A binder for the Deinococcus DUF4926 domain-containing protein faces a mixed surface. Greasy valines and leucines on the target's strands lie beside acidic side chains and exposed backbone. Covering the greasy parts releases water favorably, but a polar group buried in the process needs a new hydrogen-bond partner. Here a nanobody meets that problem through its three binding loops, CDR1 to CDR3, and part of its framework. Every structure and binding effect described is a model's prediction, not an experimental finding.

The target sequence is: MTEWTSYAAGMELLDTVRLNQDLPNKGLRAGAVGVIVEVYTSPDYAYEVEFVNDDGSTNVMLPLRQEQLDPM

The starting nanobody is: QVQLVESGGGLVQAGGSLRLSCAASGLTYYIILTGWFRQAPGKEREFVAAISATGYLIYADSVKGRFTISRDNSKNTQYLQMNSLKPEDTAVYYCAAFVLDRDRVFGIDVYWGQGTQVTVSS

Co-folded model of the target and the binder:
């Protein structure tokens, strides 16, 4: 709990999250499951999220905003 | 399912070094992140370090600059090099894997090893 204190809206490092929109130029669909690997607080909150590919290809990591993610 | 086997714990003097290993087996393809947590007596389990499937490195502030996580994908093994050890690092160290649950499309399960004791003496 100590190192995992929420920074905003209940999303923090190592939380599991779900993408809530398609990102076709990244090969991701709404519902894709990932893990937060970095939390950015400046200039605005953003999250580096690593997603597992469904088809066995290399995982995708990209920065996303809170509104693009649902908590799990 | 994923099975994790830790090794490398022991007793070491303050200022010393240890290297922990965690070998993963089973359905390891769906591992999104592996890492280490630790628990000292009377305290909650706390995050130490992790490496994601793409190689992104994450460290707790208390270990940055002293601990290094790495991975050998050919052996499905990740390592924690612990340098400049302090008595405050004394804990049971648990390997953890965050794994996409194939039987439940929208879930991540966390698998744990049995733990390895690290004791740092003055």
């Amino acid at each position: 709990m100590t190192e995992w204190t929420s920074y905003a809206a209940g999303m923090e490092l190592l939380d599991t999250v779900r993408l809530n929109q398609d990102l076709p130029n990244k090969g991701l669909r709404a519902g894709a499951v990932g893990v937060i690997v970095e939390v950015y607080t400046s200039p605005d909150y953003a999250y580096e999220v690593e997603f597992v590919n469904d088809d066995g290809s290399t995982n995708v990591m990209l920065p996303l905003r809170q509104e693009q993610l649902d908590p799990m | 399912q994923v099975q994790l086997v830790e090794s490398g714990g022991g007793l070491v003097q303050a200022g010393g070094s240890l290297r922990l290993s965690c070998a993963a087996s089973g359905l390891t393809y769906y591992i999104i992140l592996t890492g280490w947590f630790r628990q000292a007596p009377g305290k909650e389990r706390e995050f130490v370090a992790a490496i994601s499937a793409t190689g992104y490195l994450i460290y707790a502030d208390s270990v940055k600059g002293r601990f290094t996580i790495s991975r050998d994908n050919s052996k499905n093994t990740q390592y924690l090099q612990m340098n400049s050890l302090k008595p405050e690092d004394t804990a049971v160290y648990y390997c953890a894997a965050f794994v996409l649950d194939r039987d439940r499309v929208f879930g991540i399960d966390v698998y744990w090893g049995q733990g390895t004791q690290v004791t740092v003496s003055s």

Positions are counted sequentially along each chain, without antibody numbering. Residues belong to the binder unless marked as the target's. Each trial modifies the best design so far, initially the starting nanobody, and is compared with it.

Trial 1 changes S to A at position 52 and Y to H at position 56, both in CDR2. S52 hydrogen-bonds to target E50, while Y56 covers target V37 and M61 and hydrogen-bonds to target E38. The ranking is essentially unchanged, so neither is kept. A52 rests against target E50 without the bond. H56 preserves tyrosine's partners and adds a hydrogen bond to the backbone of target V37, so a loss and a gain may cancel.

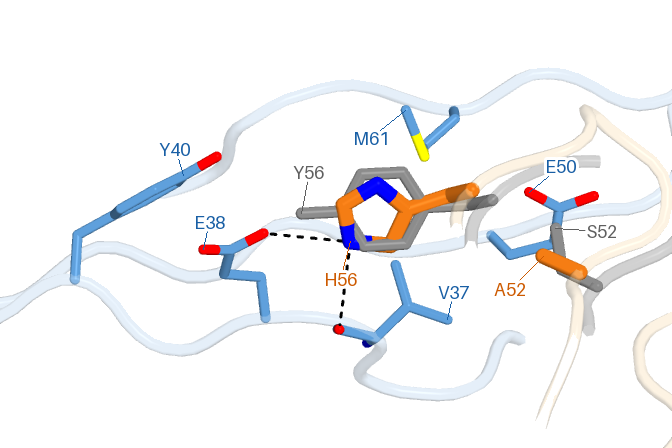
Y56H and S52A near target V37, E38, E50 and M61, with old side chains gray, new ones orange and target residues blue. Here and below, any dashes link polar atoms that lie close in one sampled model; the discussion ignores those that don't recur across predictions.

Trial 2 changes Y to E at position 56, replacing the ring beside target E38, and F to I at position 98, a CDR3 residue that grazes target L14 and V35. The calculation strongly disfavors the pair and finds no reliable binding arrangement. Repulsion between the new glutamate and target E38 is a plausible cause.

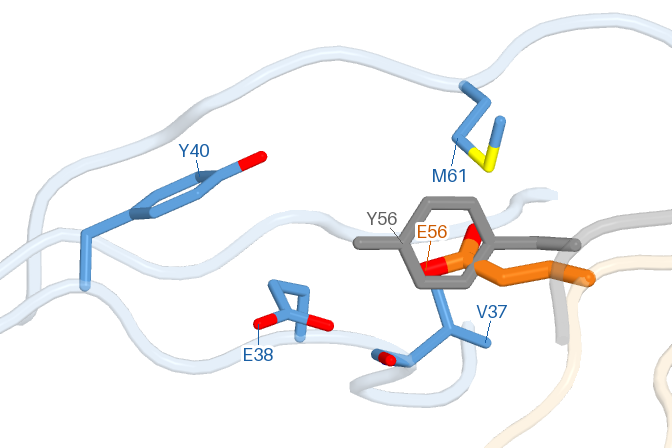
Y56E beside target V37, E38 and M61.

Trial 3 changes Y to N at position 30, I to F at position 58 and L to N at position 100. Y30, in CDR1, has no lasting contact; I58, in CDR2, touches target L13 and V37; L100, in CDR3, covers target V33 and V52. This design ranks far lower, with its placement uncertain. Phenylalanine may crowd one hydrophobic patch, and asparagine at 100 may cover the other poorly.

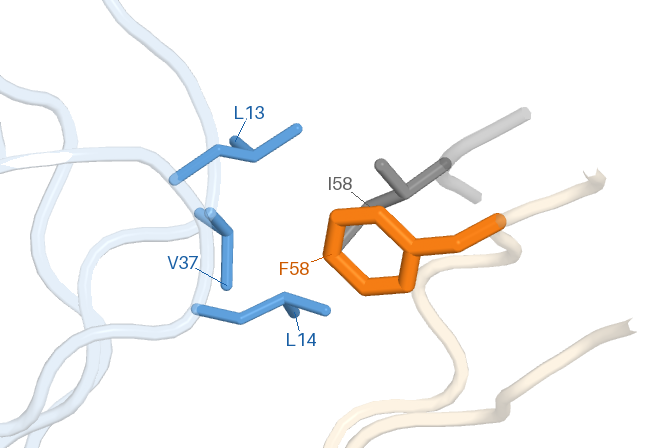
I58F near target L13, L14 and V37.

Trial 4 changes Y to D at position 29, where the CDR1 tyrosine hydrogen-bonds to the backbone of target G56, and I to L at position 58, against target L13 and V37. The calculation shows no real preference, and the starting design stays. L58 touches the same residues, as suits a similar hydrocarbon. D29 loses contact, perhaps offset by a new hydrogen bond from the backbone of I31 to target N59.

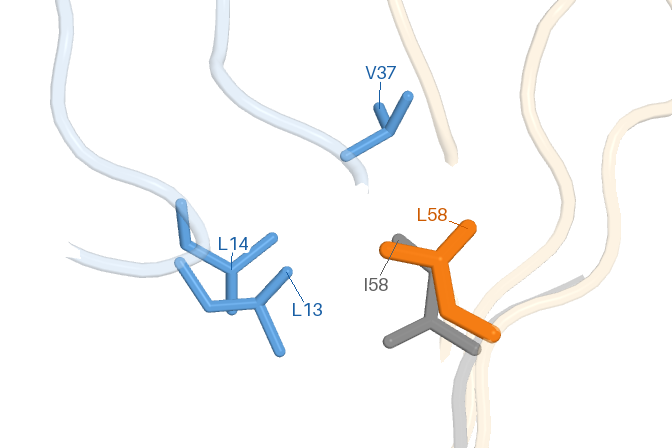
I58L near target L13, L14 and V37.

Trial 5 changes S to Y at position 52, the partner of target E50, and F to V at position 106, where CDR3 lies against target R18 and V33. The result ranks much lower and has no dependable docking geometry. A tyrosine ring may not fit in serine's space, though the trial cannot separate the changes.

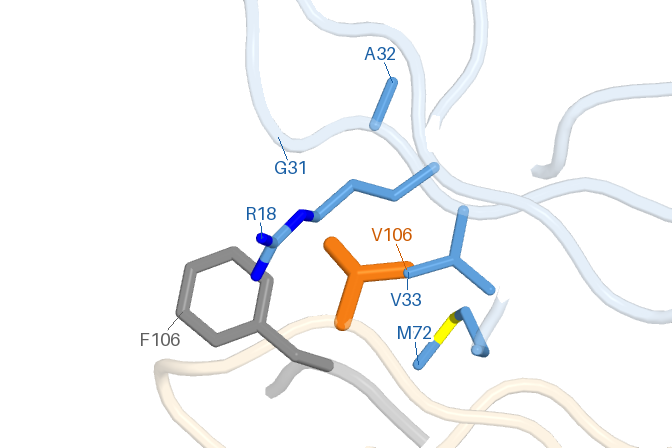
F106V, laid onto the earlier pose, near target R18, V33 and M72.

Trial 6 changes S to P at position 52, I to L at position 58 and G to N at position 107. The first two contact target E50 and the target's L13/V37 patch; G107, in CDR3, brushes target V33 and M72. The combination is heavily disfavored, and the complex is poorly defined. Since L58 was tolerated earlier, suspicion falls on proline distorting CDR2 or on the loss of glycine's flexibility.

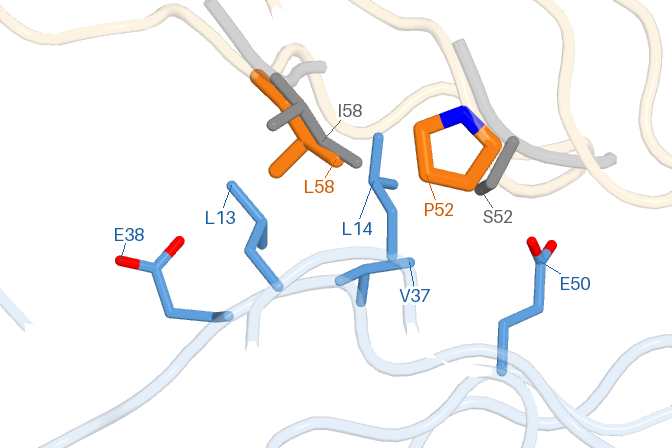
I58L and S52P near target L13, V37 and E50.

Trial 7 changes A to Y at position 53, T to K at position 54 and G to V at position 107, the glycine near target V33. The backbones of A53 and T54, in CDR2, hydrogen-bond to target E50, as does the threonine hydroxyl. The ranking falls steeply, with no trustworthy placement. Lysine complements the acid in charge, but probably cannot reproduce threonine's short-range bond.

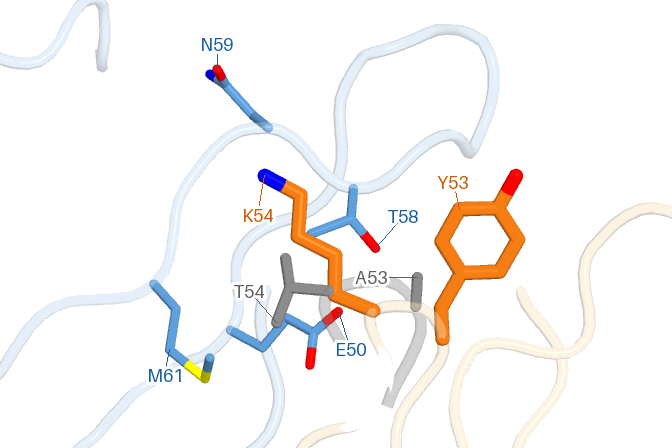
T54K and A53Y near target E50, N59 and M61.

Trial 8 changes Y to T at position 56, over target V37, E38 and M61, and F to Y at position 98, at the fringe of target L14 and V35. It ranks lower, and the model cannot place the binder securely. Threonine offers a hydroxyl but may be too short to do the ring's work.

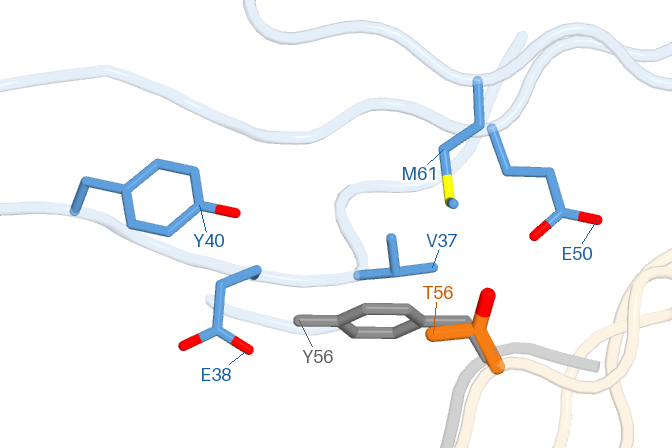
Y56T near target V37, E38 and M61.

Trial 9 changes I to V at position 31, A to G at position 53 and Y to H at position 56. I31, in CDR1, has no steady partner, A53 bonds to target E50 through its backbone, and Y56 bonds to target E38. The calculation favors this set, which becomes the best design so far. The backbone of V31 bonds to target N59, G53 keeps its bond, and H56 again engages both target E38 and the backbone of target V37. The smaller residues may let the loops settle closer, but no single change can be credited.

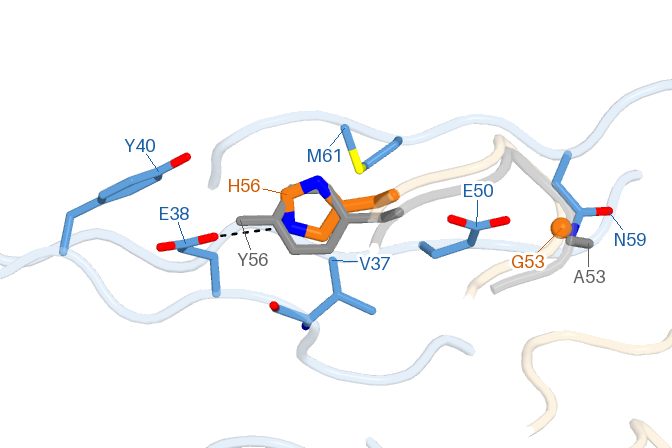
Y56H and A53G near target V37, E38, E50 and N59.

Trial 10 changes Y to N at position 30, which now touches target V52, and I to V at position 108, a CDR3 residue against target T16, V33 and V35. The design ranks higher, and both changes carry forward. N30 only skims target V52, and V108 retains just target T16. These diminished contacts do not explain the gain.

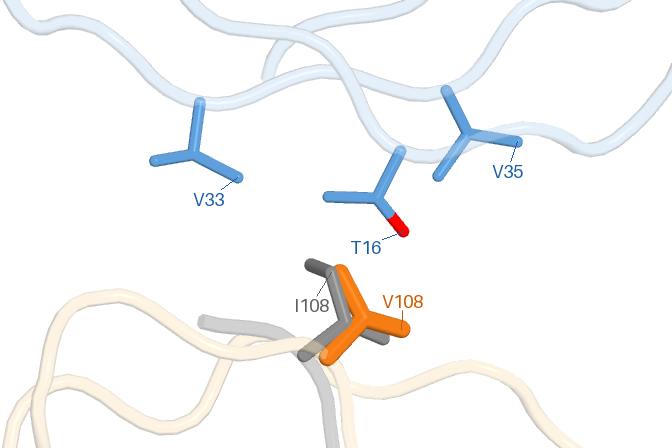
I108V near target T16, V33 and V35.

Trial 11 changes L to V at position 33 in CDR1, I to R at position 58 and F to K at position 98. L33 and F98 lightly touch target L14, while I58 covers target L13 and V37. The calculation is strongly against it. The binder shifts: R58 forms a salt bridge with target E12, and V33 and K98 reach target W4. Meanwhile V31 loses target N59 and I32 loses target E50, so the new contacts apparently fail to repay what the shift costs.

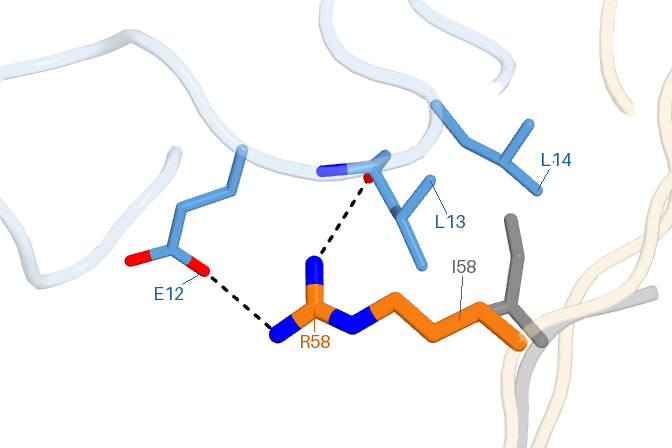
I58R near target E12, L13 and L14, with the old binder laid onto the new pose.

Trial 12 changes I to D at position 32 and R to Y at position 102. I32, in CDR1, lies against target V35, E50 and V52; R102, in CDR3, forms a salt bridge with target D54. This pair ranks far lower, leaving the geometry unresolved. Burying aspartate among valines and beside an acid is probably costly, and tyrosine cannot supply the salt bridge.

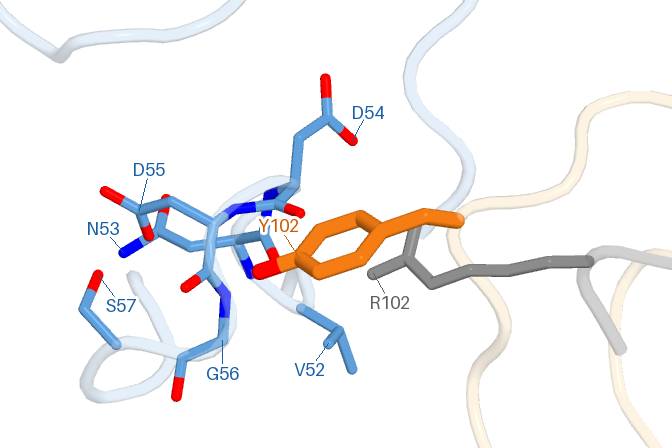
R102Y, laid onto the earlier pose, near target D54, D55 and G56.

Trial 13 changes I to V at position 32, S to V at position 52 and T to P at position 54. All three old residues touch target E50. The design is sharply disfavored, with no convincing complex. Proline lacks both the backbone NH and the hydroxyl, and valine cannot replace serine's bond, so the acid likely loses much of its support.

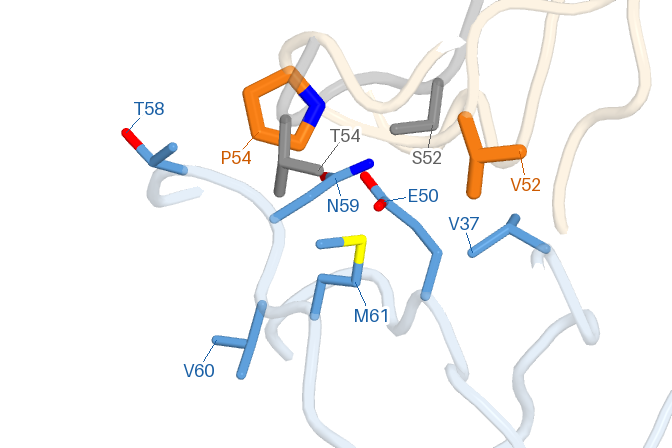
T54P and S52V, laid onto the earlier pose, near target E50, N59 and M61.

Trial 14 changes I to V at position 32, against target V35, E50 and V52, and G to S at position 53, whose backbone bonds to target E50. It ranks lower. V32 keeps those neighbors and S53 adds hydrogen bonds to target E50 and N59, but V31 loses its bond and T54 leaves target V60 and M61. The added bonds may come at the expense of the surrounding fit.

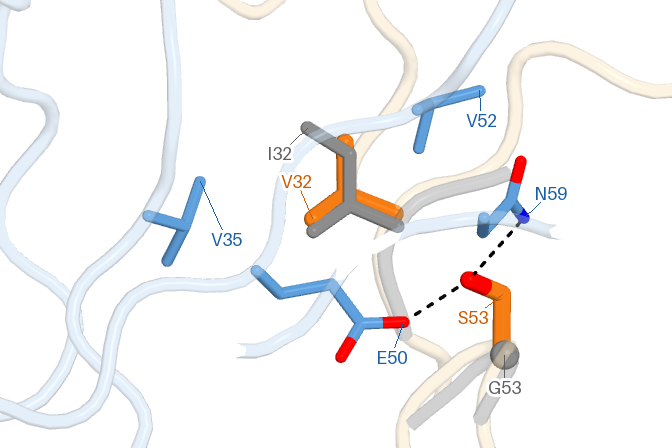
I32V and G53S near target V35, E50, V52 and N59.

Trial 15 changes V to I at position 31, backbone-bonded to target N59, and F to T at position 106, against target R18 and V33. The ranking holds about level, and neither is adopted. I31 keeps the bond, which needs no particular side chain. T106 merely brushes target T16 and M72, suggesting the ring contributes little.

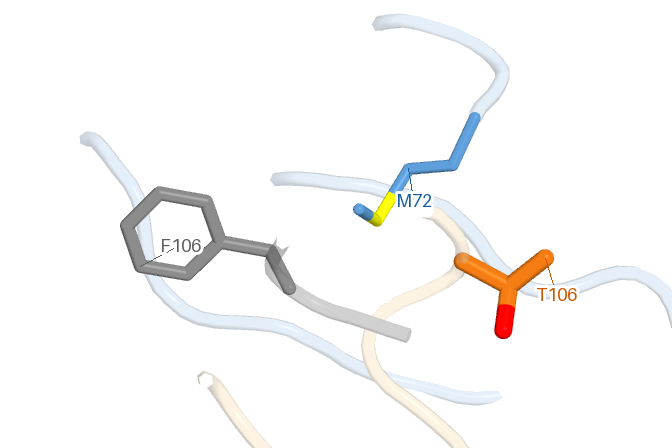
F106T near target M72, with the old binder laid onto the new pose.

Trial 16 changes Y to F at position 29, G to M at position 53 and F to M at position 106. The old residues contact target G56, E50 and the R18/V33 patch, respectively. The calculation is roughly indifferent, so the best design so far stands. F29 and M106 make little or no contact, while M53 preserves the backbone bond. Position 53 therefore seems able to accept a long, flexible side chain.

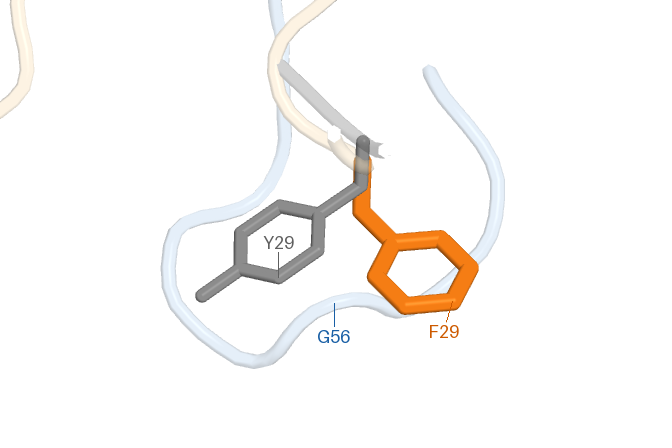
Y29F near target G56.

Trial 17 changes T to V at position 54, hydrogen-bonded to target E50, and V to L at position 108, against target T16. The calculation disfavors the result. V54 keeps the backbone bond, and L108 additionally reaches target V35. Valine has threonine's shape without its hydroxyl, making the lost side-chain bond a likely cause, though L108 may contribute.

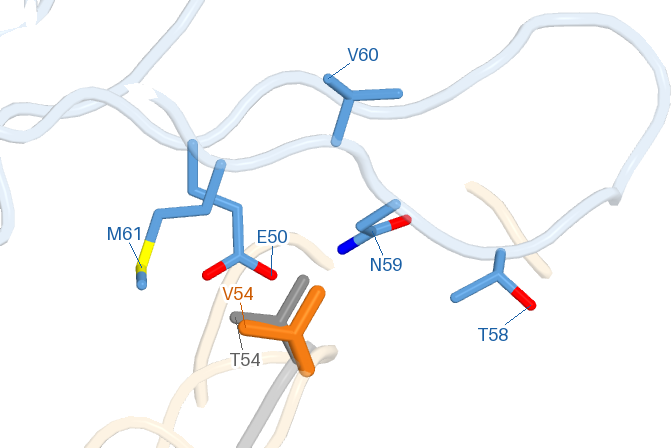
T54V near target E50, N59 and M61.

Trial 18 changes S to R at position 52, bonded to target E50, and F to S at position 98, which grazes target L14. It ranks much lower and yields no credible placement. Arginine may be too bulky despite its complementary charge, and serine at 98 may weaken the binder's own packing.

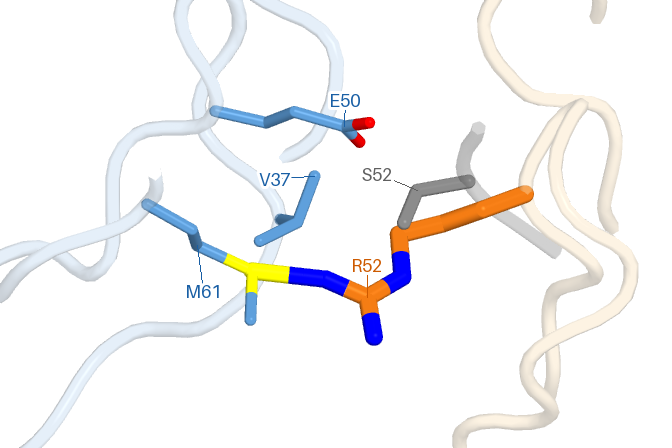
S52R near target V37, E50 and M61.

Trial 19 changes S to A at position 52, again the partner of target E50, and V to R at position 105, a CDR3 residue without steady contact. The design ranks higher, and both are kept. A52 touches target E50 without bonding, R105 lightly approaches target R18, V33 and D54, and N30 gains a backbone-to-backbone hydrogen bond with target G56. That bond or attraction to target D54 may help, but neither change is isolated.

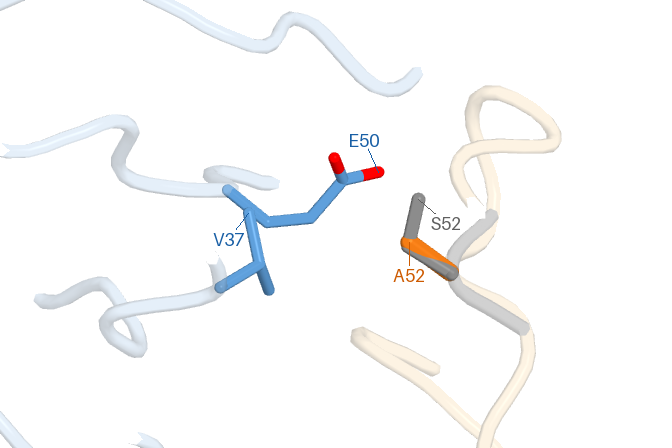
S52A near target V37 and E50.

This design is the overall best, carrying Y30N, I31V, S52A, A53G, Y56H, V105R and I108V. It ranks far above the start, and its predicted interface is confident.

Its sequence is: QVQLVESGGGLVQAGGSLRLSCAASGLTYNVILTGWFRQAPGKEREFVAAIAGTGHLIYADSVKGRFTISRDNSKNTQYLQMNSLKPEDTAVYYCAAFVLDRDRRFGVDVYWGQGTQVTVSS

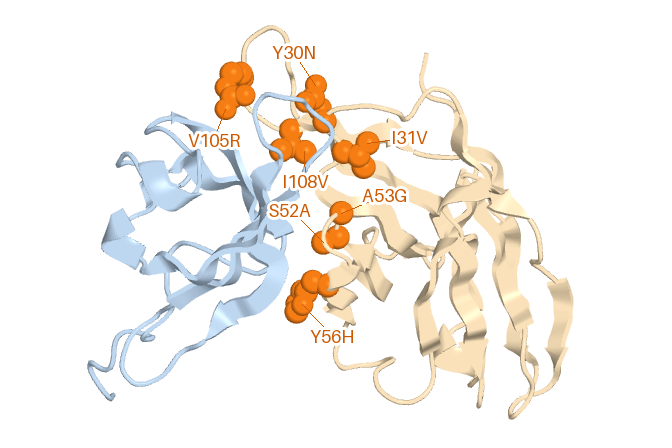
The final complex, with the target pale blue, the binder pale orange and side chains differing from the start as orange spheres.

The predictions favor a CDR2 that cradles target E50, using backbone hydrogen bonds from positions 53 and 54 and a threonine hydroxyl at 54. They favor a small residue at 52, and a ring capable of hydrogen bonding at 56, such as histidine, beside target V37 and E38. Aliphatic side chains at 32, 58 and 100 cover the target's valines and L13, with framework F47 against target L13 and L14. CDR1 adds backbone bonds to target G56 and N59, while positions 29 and 106 appear tolerant.

Although the changes were tested in combination, the predictions argue against bulk at 52, proline at 52 or 54, acids at 32 or 56, and replacing the aliphatic residues with charged or polar ones. They give little reason to add a hydrogen bond or salt bridge that disturbs the existing fit.